The target is a putative polyglutamine synthesis accessory protein from Actinomycetes.

Target sequence: MAYLPEVSAATAGALAERIAGTVRPADLVVVSVHWGSNWGHEVPDEHVEFAHALVDAGVHVVHGHSSHHPRPVERYRGRLILYGCGDLIDDYEGIGGQETYRPELRLLHLPTLDAATGELRRLRLVPVRMRRMRLQPATPAEAGWLADLLDALGRPSGTRFIRTPEGVLTLR

Starting nanobody, numbered sequentially along the chain: QVQLVESGGGLVRTGGSLRLSCAASGSSVTIFAVKWYRQAPGLQREWIATIPKVLSNSYASSVEGRFTGSRENEETVYLYLNNLEPEDTAVYYCEVFILKSGRSYWGQGTQVTVSS

Computed backbone of the complex, before any changes:
Amino acid sequence: MAYLPEVSAATAGALAERIAGTVRPADLVVVSVHWGSNWGHEVPDEHVEFAHALVDAGVHVVHGHSSHHPRPVERYRGRLILYGCGDLIDDYEGIGGQETYRPELRLLHLPTLDAATGELRRLRLVPVRMRRMRLQPATPAEAGWLADLLDALGRPSGTRFIRTPEGVLTLR
Amino acid sequence: QVQLVESGGGLVRTGGSLRLSCAASGSSVTIFAVKWYRQAPGLQREWIATIPKVLSNSYASSVEGRFTGSRENEETVYLYLNNLEPEDTAVYYCEVFILKSGRSYWGQGTQVTVSS
């Protein structure tokens, strides 16, 4: 785990140099970043710039976390950036006052990467509902709500999802 | 100051090859990453490749498998263009990120023309 006092192209480059000293040539590199607030769909410009700089330094996936709900998904230069994935399974009871984010609705993230290049070949998101420490399939309406949210959040980067008959969201 | 020169462009027939060079000069000019772009007449500039110092290269789908980048030394990066087609005709630019300065620098471009 690395401490980053700020996010910038320079700090992304420095992190990439540290990573390169510890990985093998055939490895795919995933950087997991704890950043941003627990609530709110906005992604600061500096987080976008940092994620892009990591990918431009050769990182294959940027996995952002802290939010209790989804944040934008971006495919940048063929590589996956997840700005916030929300929760999956926990014993965390619902937080009053944050109901508009619908934190009980969750996504299982299933990326498929090219093993040689790290290029994102497919992203499937499986909508589920968390209730009393159990995951249940999301209803069609709940899956549609998540799809609409993700499309709205992904509009600046052109990110779109198609919902399959099984209720899975597939990155277009 | 840091100066960038792209070179190696020229006229080539379909199926031909070229080697482009992106060279930095000035004090403290270790290239950390090179991004290659091209701009065809009347079109917007298009990213085509990233050649980082320390991790893997990446390529736009339009050039993957035909273009290959390599780092020659601390100050020079090459882009090998193979199996060129007329639609590859463009001015090719490099953008160089120098970690020590924390800044990016652009060259003036080099013309590639592919005849049928």

All structures and binding effects described here are computed, not measured.

## Mutant 1: T50E/P52L/L99Y

The binder's Thr50 and Pro52, both in CDR2, rest on the target's Asp56 and Ala57 respectively. Leu99, in CDR3, lies against target Ala10 and Gly13.

What happens to predicted binding with these swaps is that it falls sharply. No reliable bound arrangement emerges. Glutamate would put a negative charge beside target Asp56, and the other two swaps may crowd the surface.

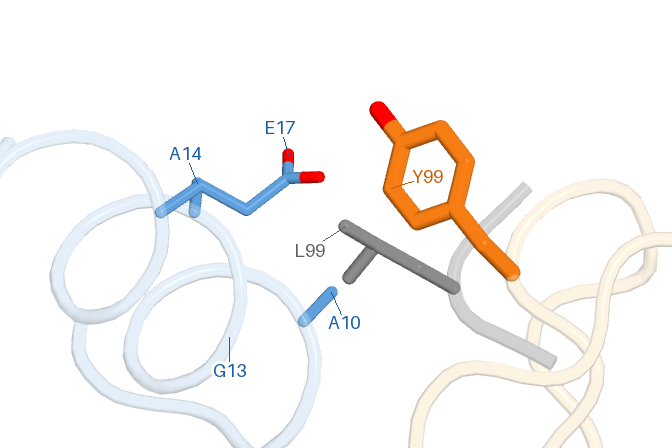
L99Y overlaid on the earlier pose near target Ala10, Gly13 and Glu17, with the old side chain gray, the new one orange and target residues blue. Throughout, dashed lines are the polar contacts of just the one model drawn; the discussion ignores those that don't recur across predictions.

## Mutant 2: F32W/L55E

Phe32, in the binder's CDR1, contacts target Gly13 and Glu17. Leu55, in CDR2, covers target Ala20, Ala57, Gly58 and Val59.

Computed binding to the target, given this pair, drops steeply, and the binder has no settled position. Burying a carboxylate in that nonpolar patch is probably costly, though the larger ring at 32 may also contribute.

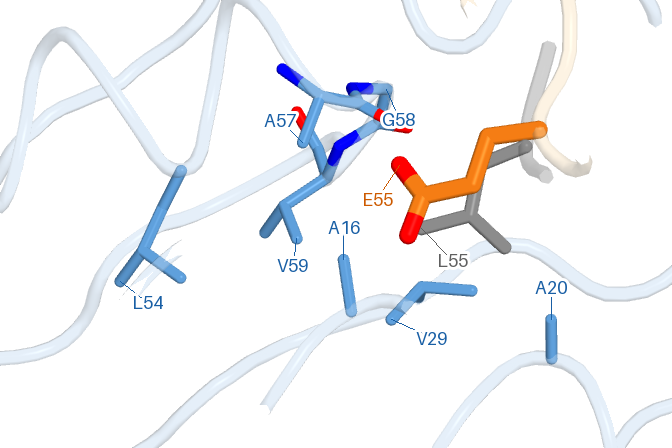
L55E overlaid on the earlier pose, with target Ala20, Ala57, Gly58 and Val59.

## Mutant 3: T50Y/F97L/L99R

Binder Thr50 sits against target Asp56. In CDR3, Phe97 meets target Ala9, and Leu99 meets Ala10 and Gly13.

If you make these swaps, predicted binding goes far down. The complex cannot be modelled with confidence. Tyrosine may be too large for position 50, while leucine at 97 offers less surface to pack against the target's helix.

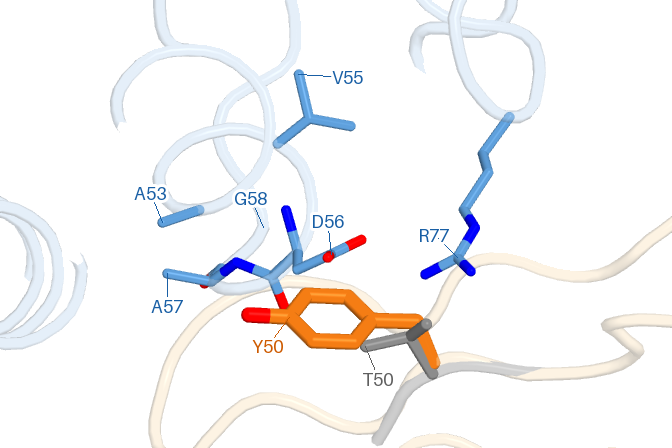
T50Y overlaid on the earlier pose, with target Asp56, Ala57 and Arg77.

## Mutant 4: K35L/S58N/L99H

The binder's Lys35, in CDR1, forms a salt bridge with target Asp56 but also lies near the like-charged Arg77. Ser58, in CDR2, grazes target Arg79, and Leu99 rests on Ala10 and Gly13.

What happens to modelled binding is that it goes up, and this becomes the working design. Asn58 hydrogen-bonds to the backbone of target Arg77 and lies against Arg79. Leu35 only brushes target Asp56 and Arg77, as His99 does Glu17. Elsewhere, binder Phe32 loses target Glu17, Leu55 loses Val59, and Ser56 loses its hydrogen bond to Arg79. The new Asn58 contacts and relief of charge repulsion may outweigh these losses, but no swap is tested alone.

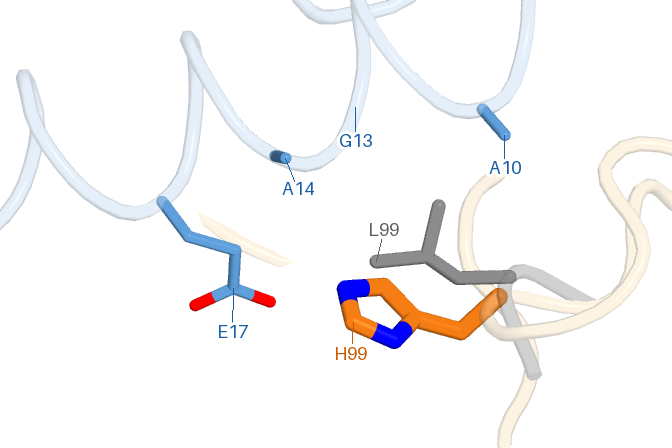
L99H with target Ala10, Gly13, Ala14 and Glu17.

## Mutant 5: F32Y/L35K/N58D

Binder Phe32 now touches target Gly13 and Ala57, and Leu35 skims Asp56 and Arg77. Asn58 holds the backbone of target Arg77 and leans on Arg79.

Predicted binding, given these swaps, drops a long way, with no dependable pose. Aspartate cannot donate a hydrogen bond as asparagine does, and tyrosine's hydroxyl may fit poorly against the target's small residues.

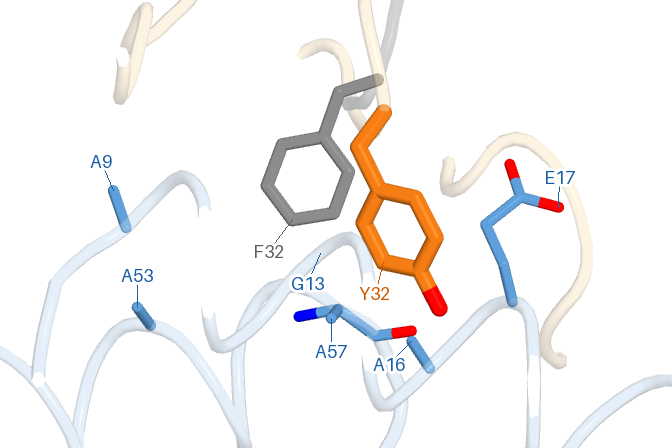
F32Y overlaid on the earlier pose, with target Gly13, Glu17 and Ala57.

## Mutant 6: S56P/N58S/H99L

The binder's Ser56, in CDR2, hydrogen-bonds to target His60. Asn58 engages target Arg77 and Arg79, and His99 is in light contact with Glu17.

If you make this set, computed binding goes down heavily and the docking becomes uncertain. Two swaps restore starting residues that supported a pose before, which casts suspicion on proline: it removes a hydroxyl and constrains the backbone. The reversions could also matter now that position 35 is leucine.

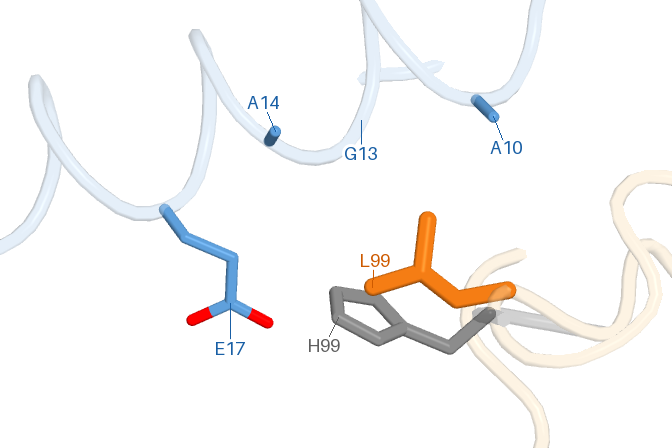
H99L overlaid on the earlier pose, with target Ala10, Gly13 and Glu17.

## Mutant 7: T50N/L55Q

Binder Thr50 contacts target Asp56, while Leu55 spans Ala16, Ala20, Ala57 and Gly58.

What happens to predicted binding here is that it falls markedly. No convincing complex forms. Glutamine is uncharged, but its amide would probably find few hydrogen-bond partners among those alanines. Asparagine at 50 also gives up threonine's methyl group.

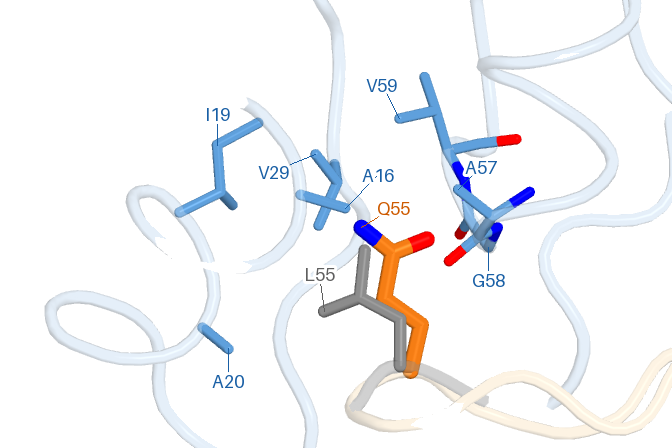
L55Q overlaid on the earlier pose, with target Ala16, Ala20, Ala57 and Gly58.

## Mutant 8: F32Y/P52D

The binder's Phe32 and Pro52 both rest on target Ala57, and Phe32 also reaches Gly13.

Modelled binding, given these two swaps, drops sharply, leaving the binder's placement unresolved. Both add polar groups around a target methyl group, and aspartate may also be repelled by target Asp56.

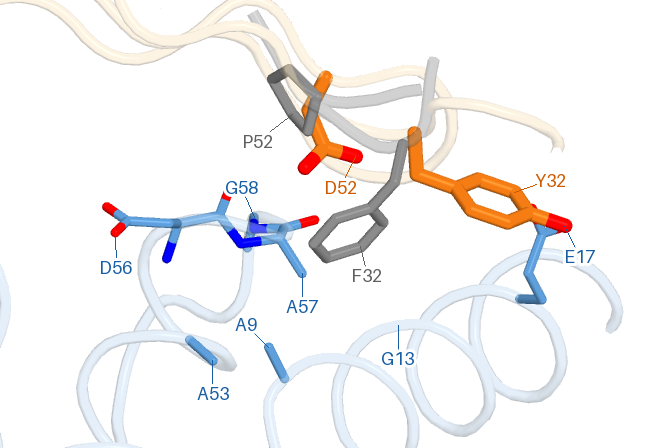
F32Y/P52D overlaid on the earlier pose, with target Gly13, Asp56 and Ala57.

## Mutant 9: L35K/F97W

Binder Leu35 makes only glancing contact with target Asp56 and Arg77. Phe97 has no consistent partner in the working design.

If you make this pair, predicted binding goes up greatly, and both swaps are carried forward. Lys35 regains its salt bridge to target Asp56, though it is again near Arg77. Trp97 lies across target Ala9, Gly13, Ala53, Asp56 and Ala57, and binder Phe32 recovers its contact with Glu17. The broad indole probably fills a shallow hollow left by small side chains on two target helices. How the gain divides between ring and salt bridge is unknown.

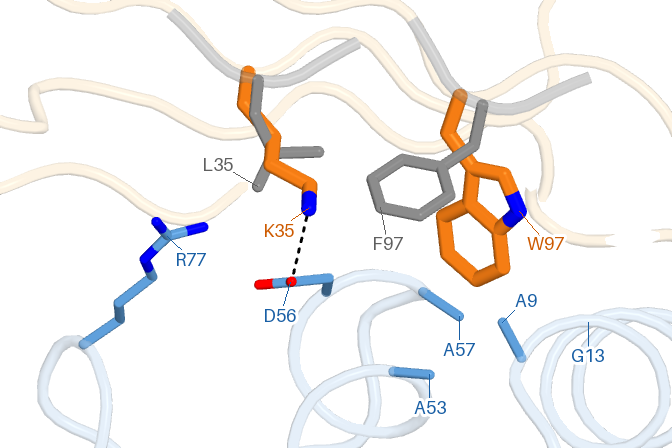
L35K/F97W with target Ala9, Gly13, Ala53, Asp56, Ala57 and Arg77.

## Mutant 10: L55V/K100E/S101W

Binder Leu55 occupies the patch around target Ala20 and Ala57. In CDR3, Lys100 just reaches target Ala10, and Ser101 has no regular contact.

What happens to computed binding is that it falls steeply, and no trustworthy pose remains. Valine may be too short to fill the patch. The sparse contacts at 100 and 101 say little about the other swaps.

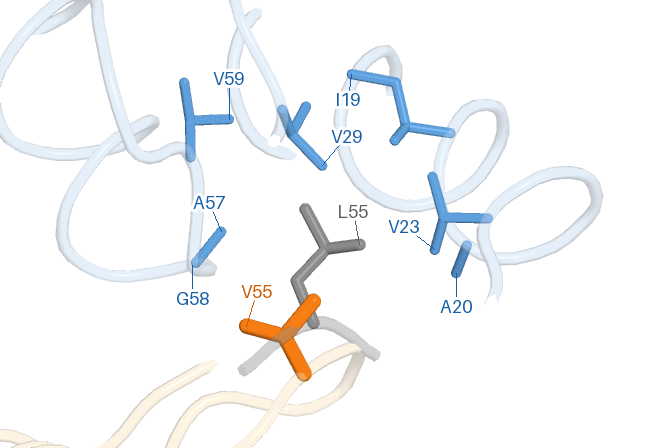
L55V with target Ile19, Ala20, Ala57 and Val59.

## Mutant 11: L55I/K100E

The binder's Leu55 touches target Ala16, Ala20, Ala57 and Gly58, while Lys100 grazes Ala10.

Predicted binding, given these swaps, drops substantially, without a well-defined complex. Isoleucine matches leucine in size but branches nearer the backbone, so shape may matter here. However, this mutant shares K100E with the previous one, and that charge reversal could explain both results.

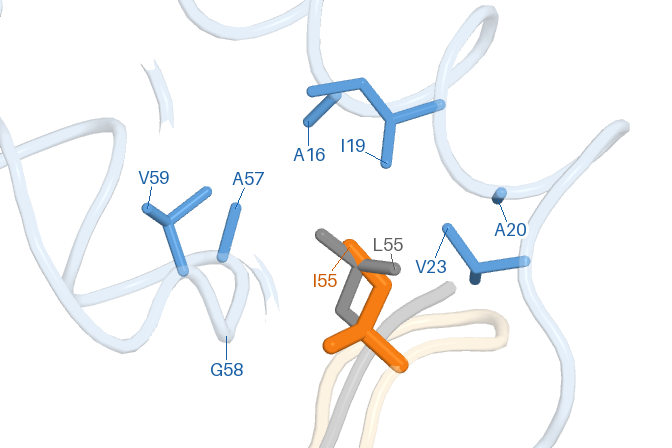
L55I with target Ala16, Ala20, Ala57 and Gly58.

## Mutant 12: V54L/L55D/S56D

In the binder's CDR2, Val54 lies on target Ala16, Glu17 and Ala20. Leu55 fills the adjoining patch, and Ser56 hydrogen-bonds to target His60.

If you make all three swaps, modelled binding goes far down. The binder finds no clear seat. Two adjacent carboxylates would be expensive to strip of water, especially the one replacing leucine against nonpolar surface.

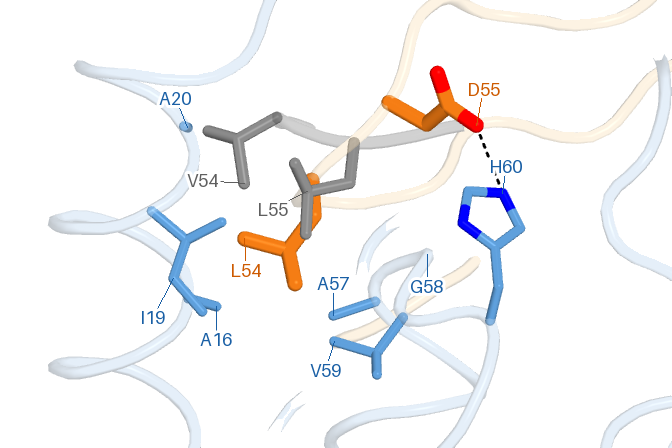
V54L/L55D with target Ala16, Ala20, Ala57 and His60.

## Mutant 13: T50K/P52I

Binder Thr50 and Pro52 sit against target Asp56 and Ala57 respectively.

What happens to predicted binding with this pair is that it falls heavily, and the pose is unreliable. Lysine might pair with target Asp56, but it adds positive charge near Arg77. With several different chemistries faring badly at these positions, limited room or a need for proline's rigidity seems plausible.

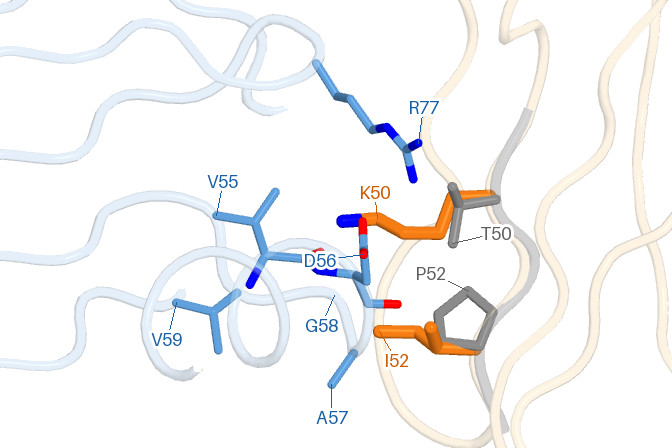
T50K/P52I overlaid on the earlier pose, with target Asp56, Ala57 and Arg77.

## Mutant 14: P52T/K53D

The binder's Pro52 touches target Ala57, and its neighbor Lys53 forms a salt bridge with target Glu17.

Computed binding, given these swaps, drops a long way. No firm docking is found. Aspartate likely turns attraction to target Glu17 into repulsion, and losing proline may loosen the loop.

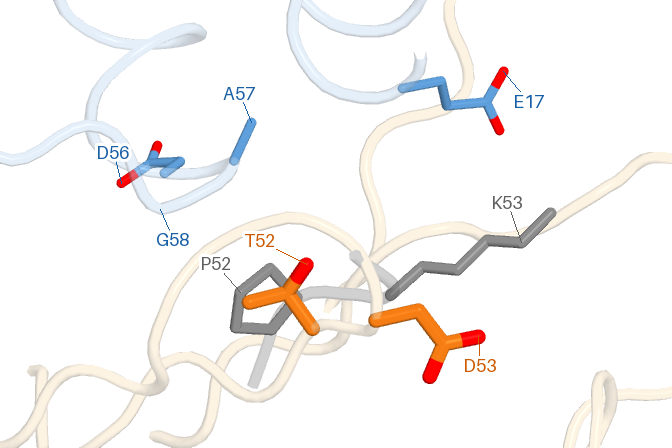
P52T/K53D overlaid on the earlier pose, with target Glu17, Asp56 and Ala57.

## Mutant 15: N57D/S104N

Binder Asn57, in CDR2, makes a backbone hydrogen bond to target Arg79. Ser104, in CDR3, has no lasting contact with the target.

If you make these two swaps, predicted binding goes up, and the working design takes both. Asp57 keeps the backbone bond, and Asn104 still has no stable partner, so the contacts do not explain the gain. Longer-range attraction between Asp57 and the target's arginines is possible, but no salt bridge appears.

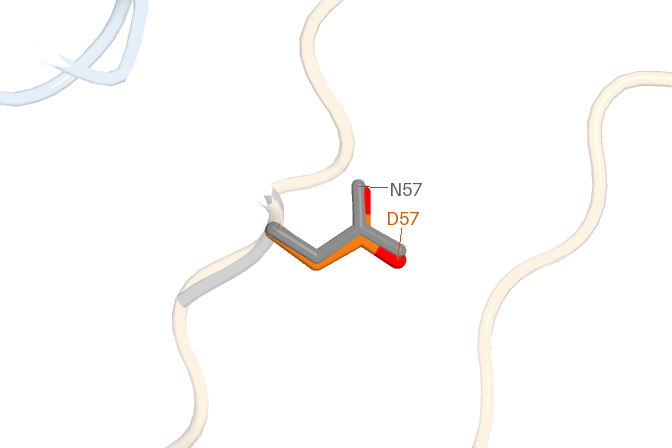
N57D, with no target residue near enough to be drawn.

## Mutant 16: N58D/W97M/K100I

Binder Asn58 engages target Arg77 and Arg79. Trp97 covers the hollow between target Ala9 and Ala57, and Lys100 brushes Ala10.

What happens to modelled binding is that it falls sharply, with no credible bound structure. Flexible methionine probably cannot replace the flat indole surface. N58D, also present in mutant 5, again removes a hydrogen-bond donor.

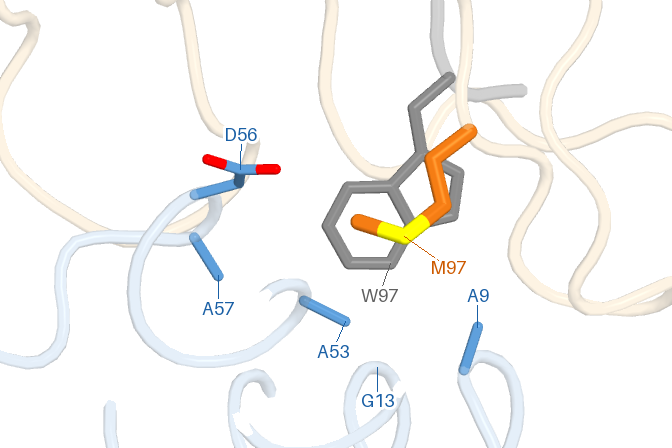
W97M with target Ala9, Gly13, Ala53, Asp56 and Ala57.

## Mutant 17: S56N/D57Y

The binder's Ser56 now hydrogen-bonds to both target His60 and Arg79, and Asp57 bonds to Arg79 through the backbone.

Predicted binding, given this pair, drops steeply. A pose survives, but those hydrogen bonds do not. Asn56 only skims target Pro25, Asp27, Gly58 and His60, and Tyr57 grazes Arg79. The larger side chains probably shift this stretch out of bonding position.

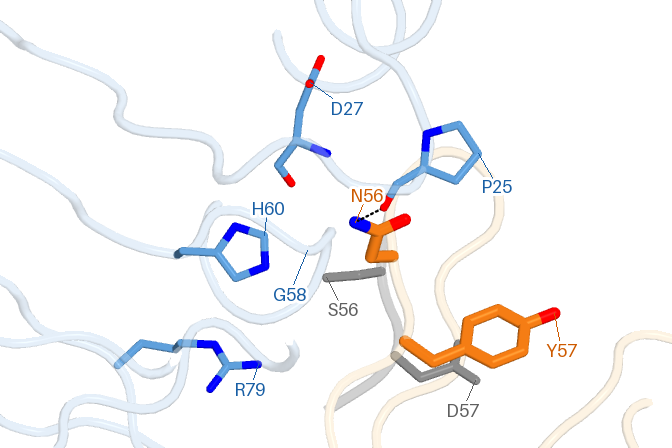
S56N/D57Y with target Pro25, Asp27, Gly58, His60 and Arg79.

## Mutant 18: K35W/P52K

Binder Lys35 pairs with target Asp56 close to Arg77, and Pro52 rests on target Ala57.

If you make these swaps, computed binding goes down greatly, and the complex is left undefined. Tryptophan removes the salt bridge and adds considerable bulk, while lysine places a long, charged chain where a compact ring sat. Either could be responsible.

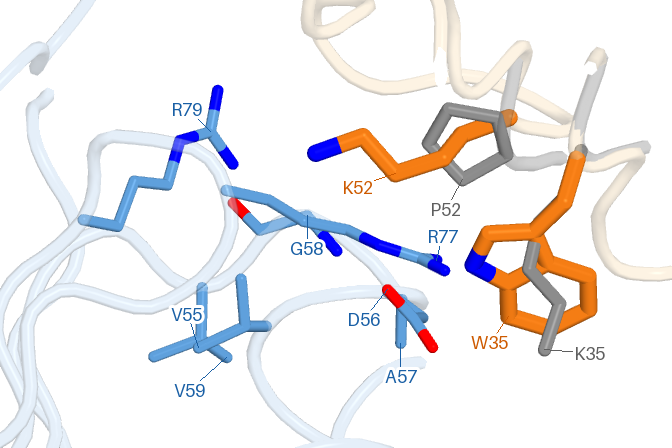
K35W/P52K overlaid on the earlier pose, with target Asp56, Ala57 and Arg77.

## What this target wants

The best design is mutant 15, which carries N57D/S58N/F97W/L99H/S104N relative to the start. It has a confidently modelled interface and far better predicted binding.

Final sequence: QVQLVESGGGLVRTGGSLRLSCAASGSSVTIFAVKWYRQAPGLQREWIATIPKVLSDNYASSVEGRFTGSRENEETVYLYLNNLEPEDTAVYYCEVWIHKSGRNYWGQGTQVTVSS

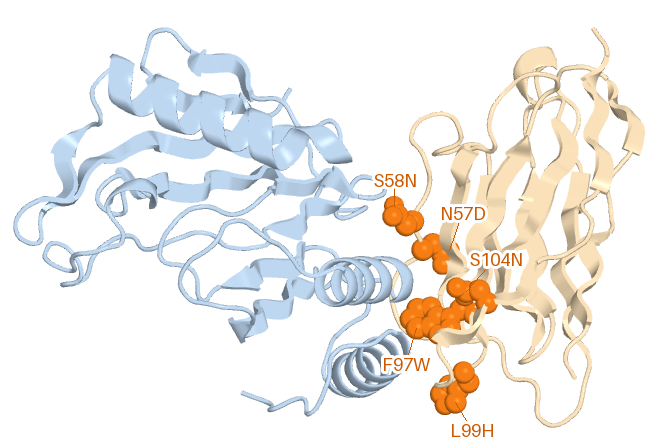
The whole final complex, with the target pale blue, the binder pale orange and side chains that differ from the start as orange spheres.

The predictions favor well-fitted nonpolar side chains over the target's alanine- and glycine-rich helices. On the binder, that means a broad tryptophan at 97, phenylalanine at 32, and valine and leucine at 54 and 55 around target Ala16 and Ala20. Compact Thr50 and Pro52 sit against target Asp56 and Ala57.

Polar contacts border this core. The favored arrangement has binder Lys35 paired with target Asp56, a small Ser56 bonding to His60 and Arg79, and the backbone at 57 bonding to Arg79. Target Arg77 is held by the binder's Asn58 and framework residues Tyr37 and Trp47, while binder His99 rests on target Glu17.

The predictions argue against polar or charged groups at binder position 55, larger side chains at 50, replacing Pro52 or Ser56, and shrinking Trp97. Acidic residues at 53, 58 and 100 also appear only in mutants that fare poorly. Every mutant combines several swaps, so these preferences are inferred from patterns and are not established for single positions.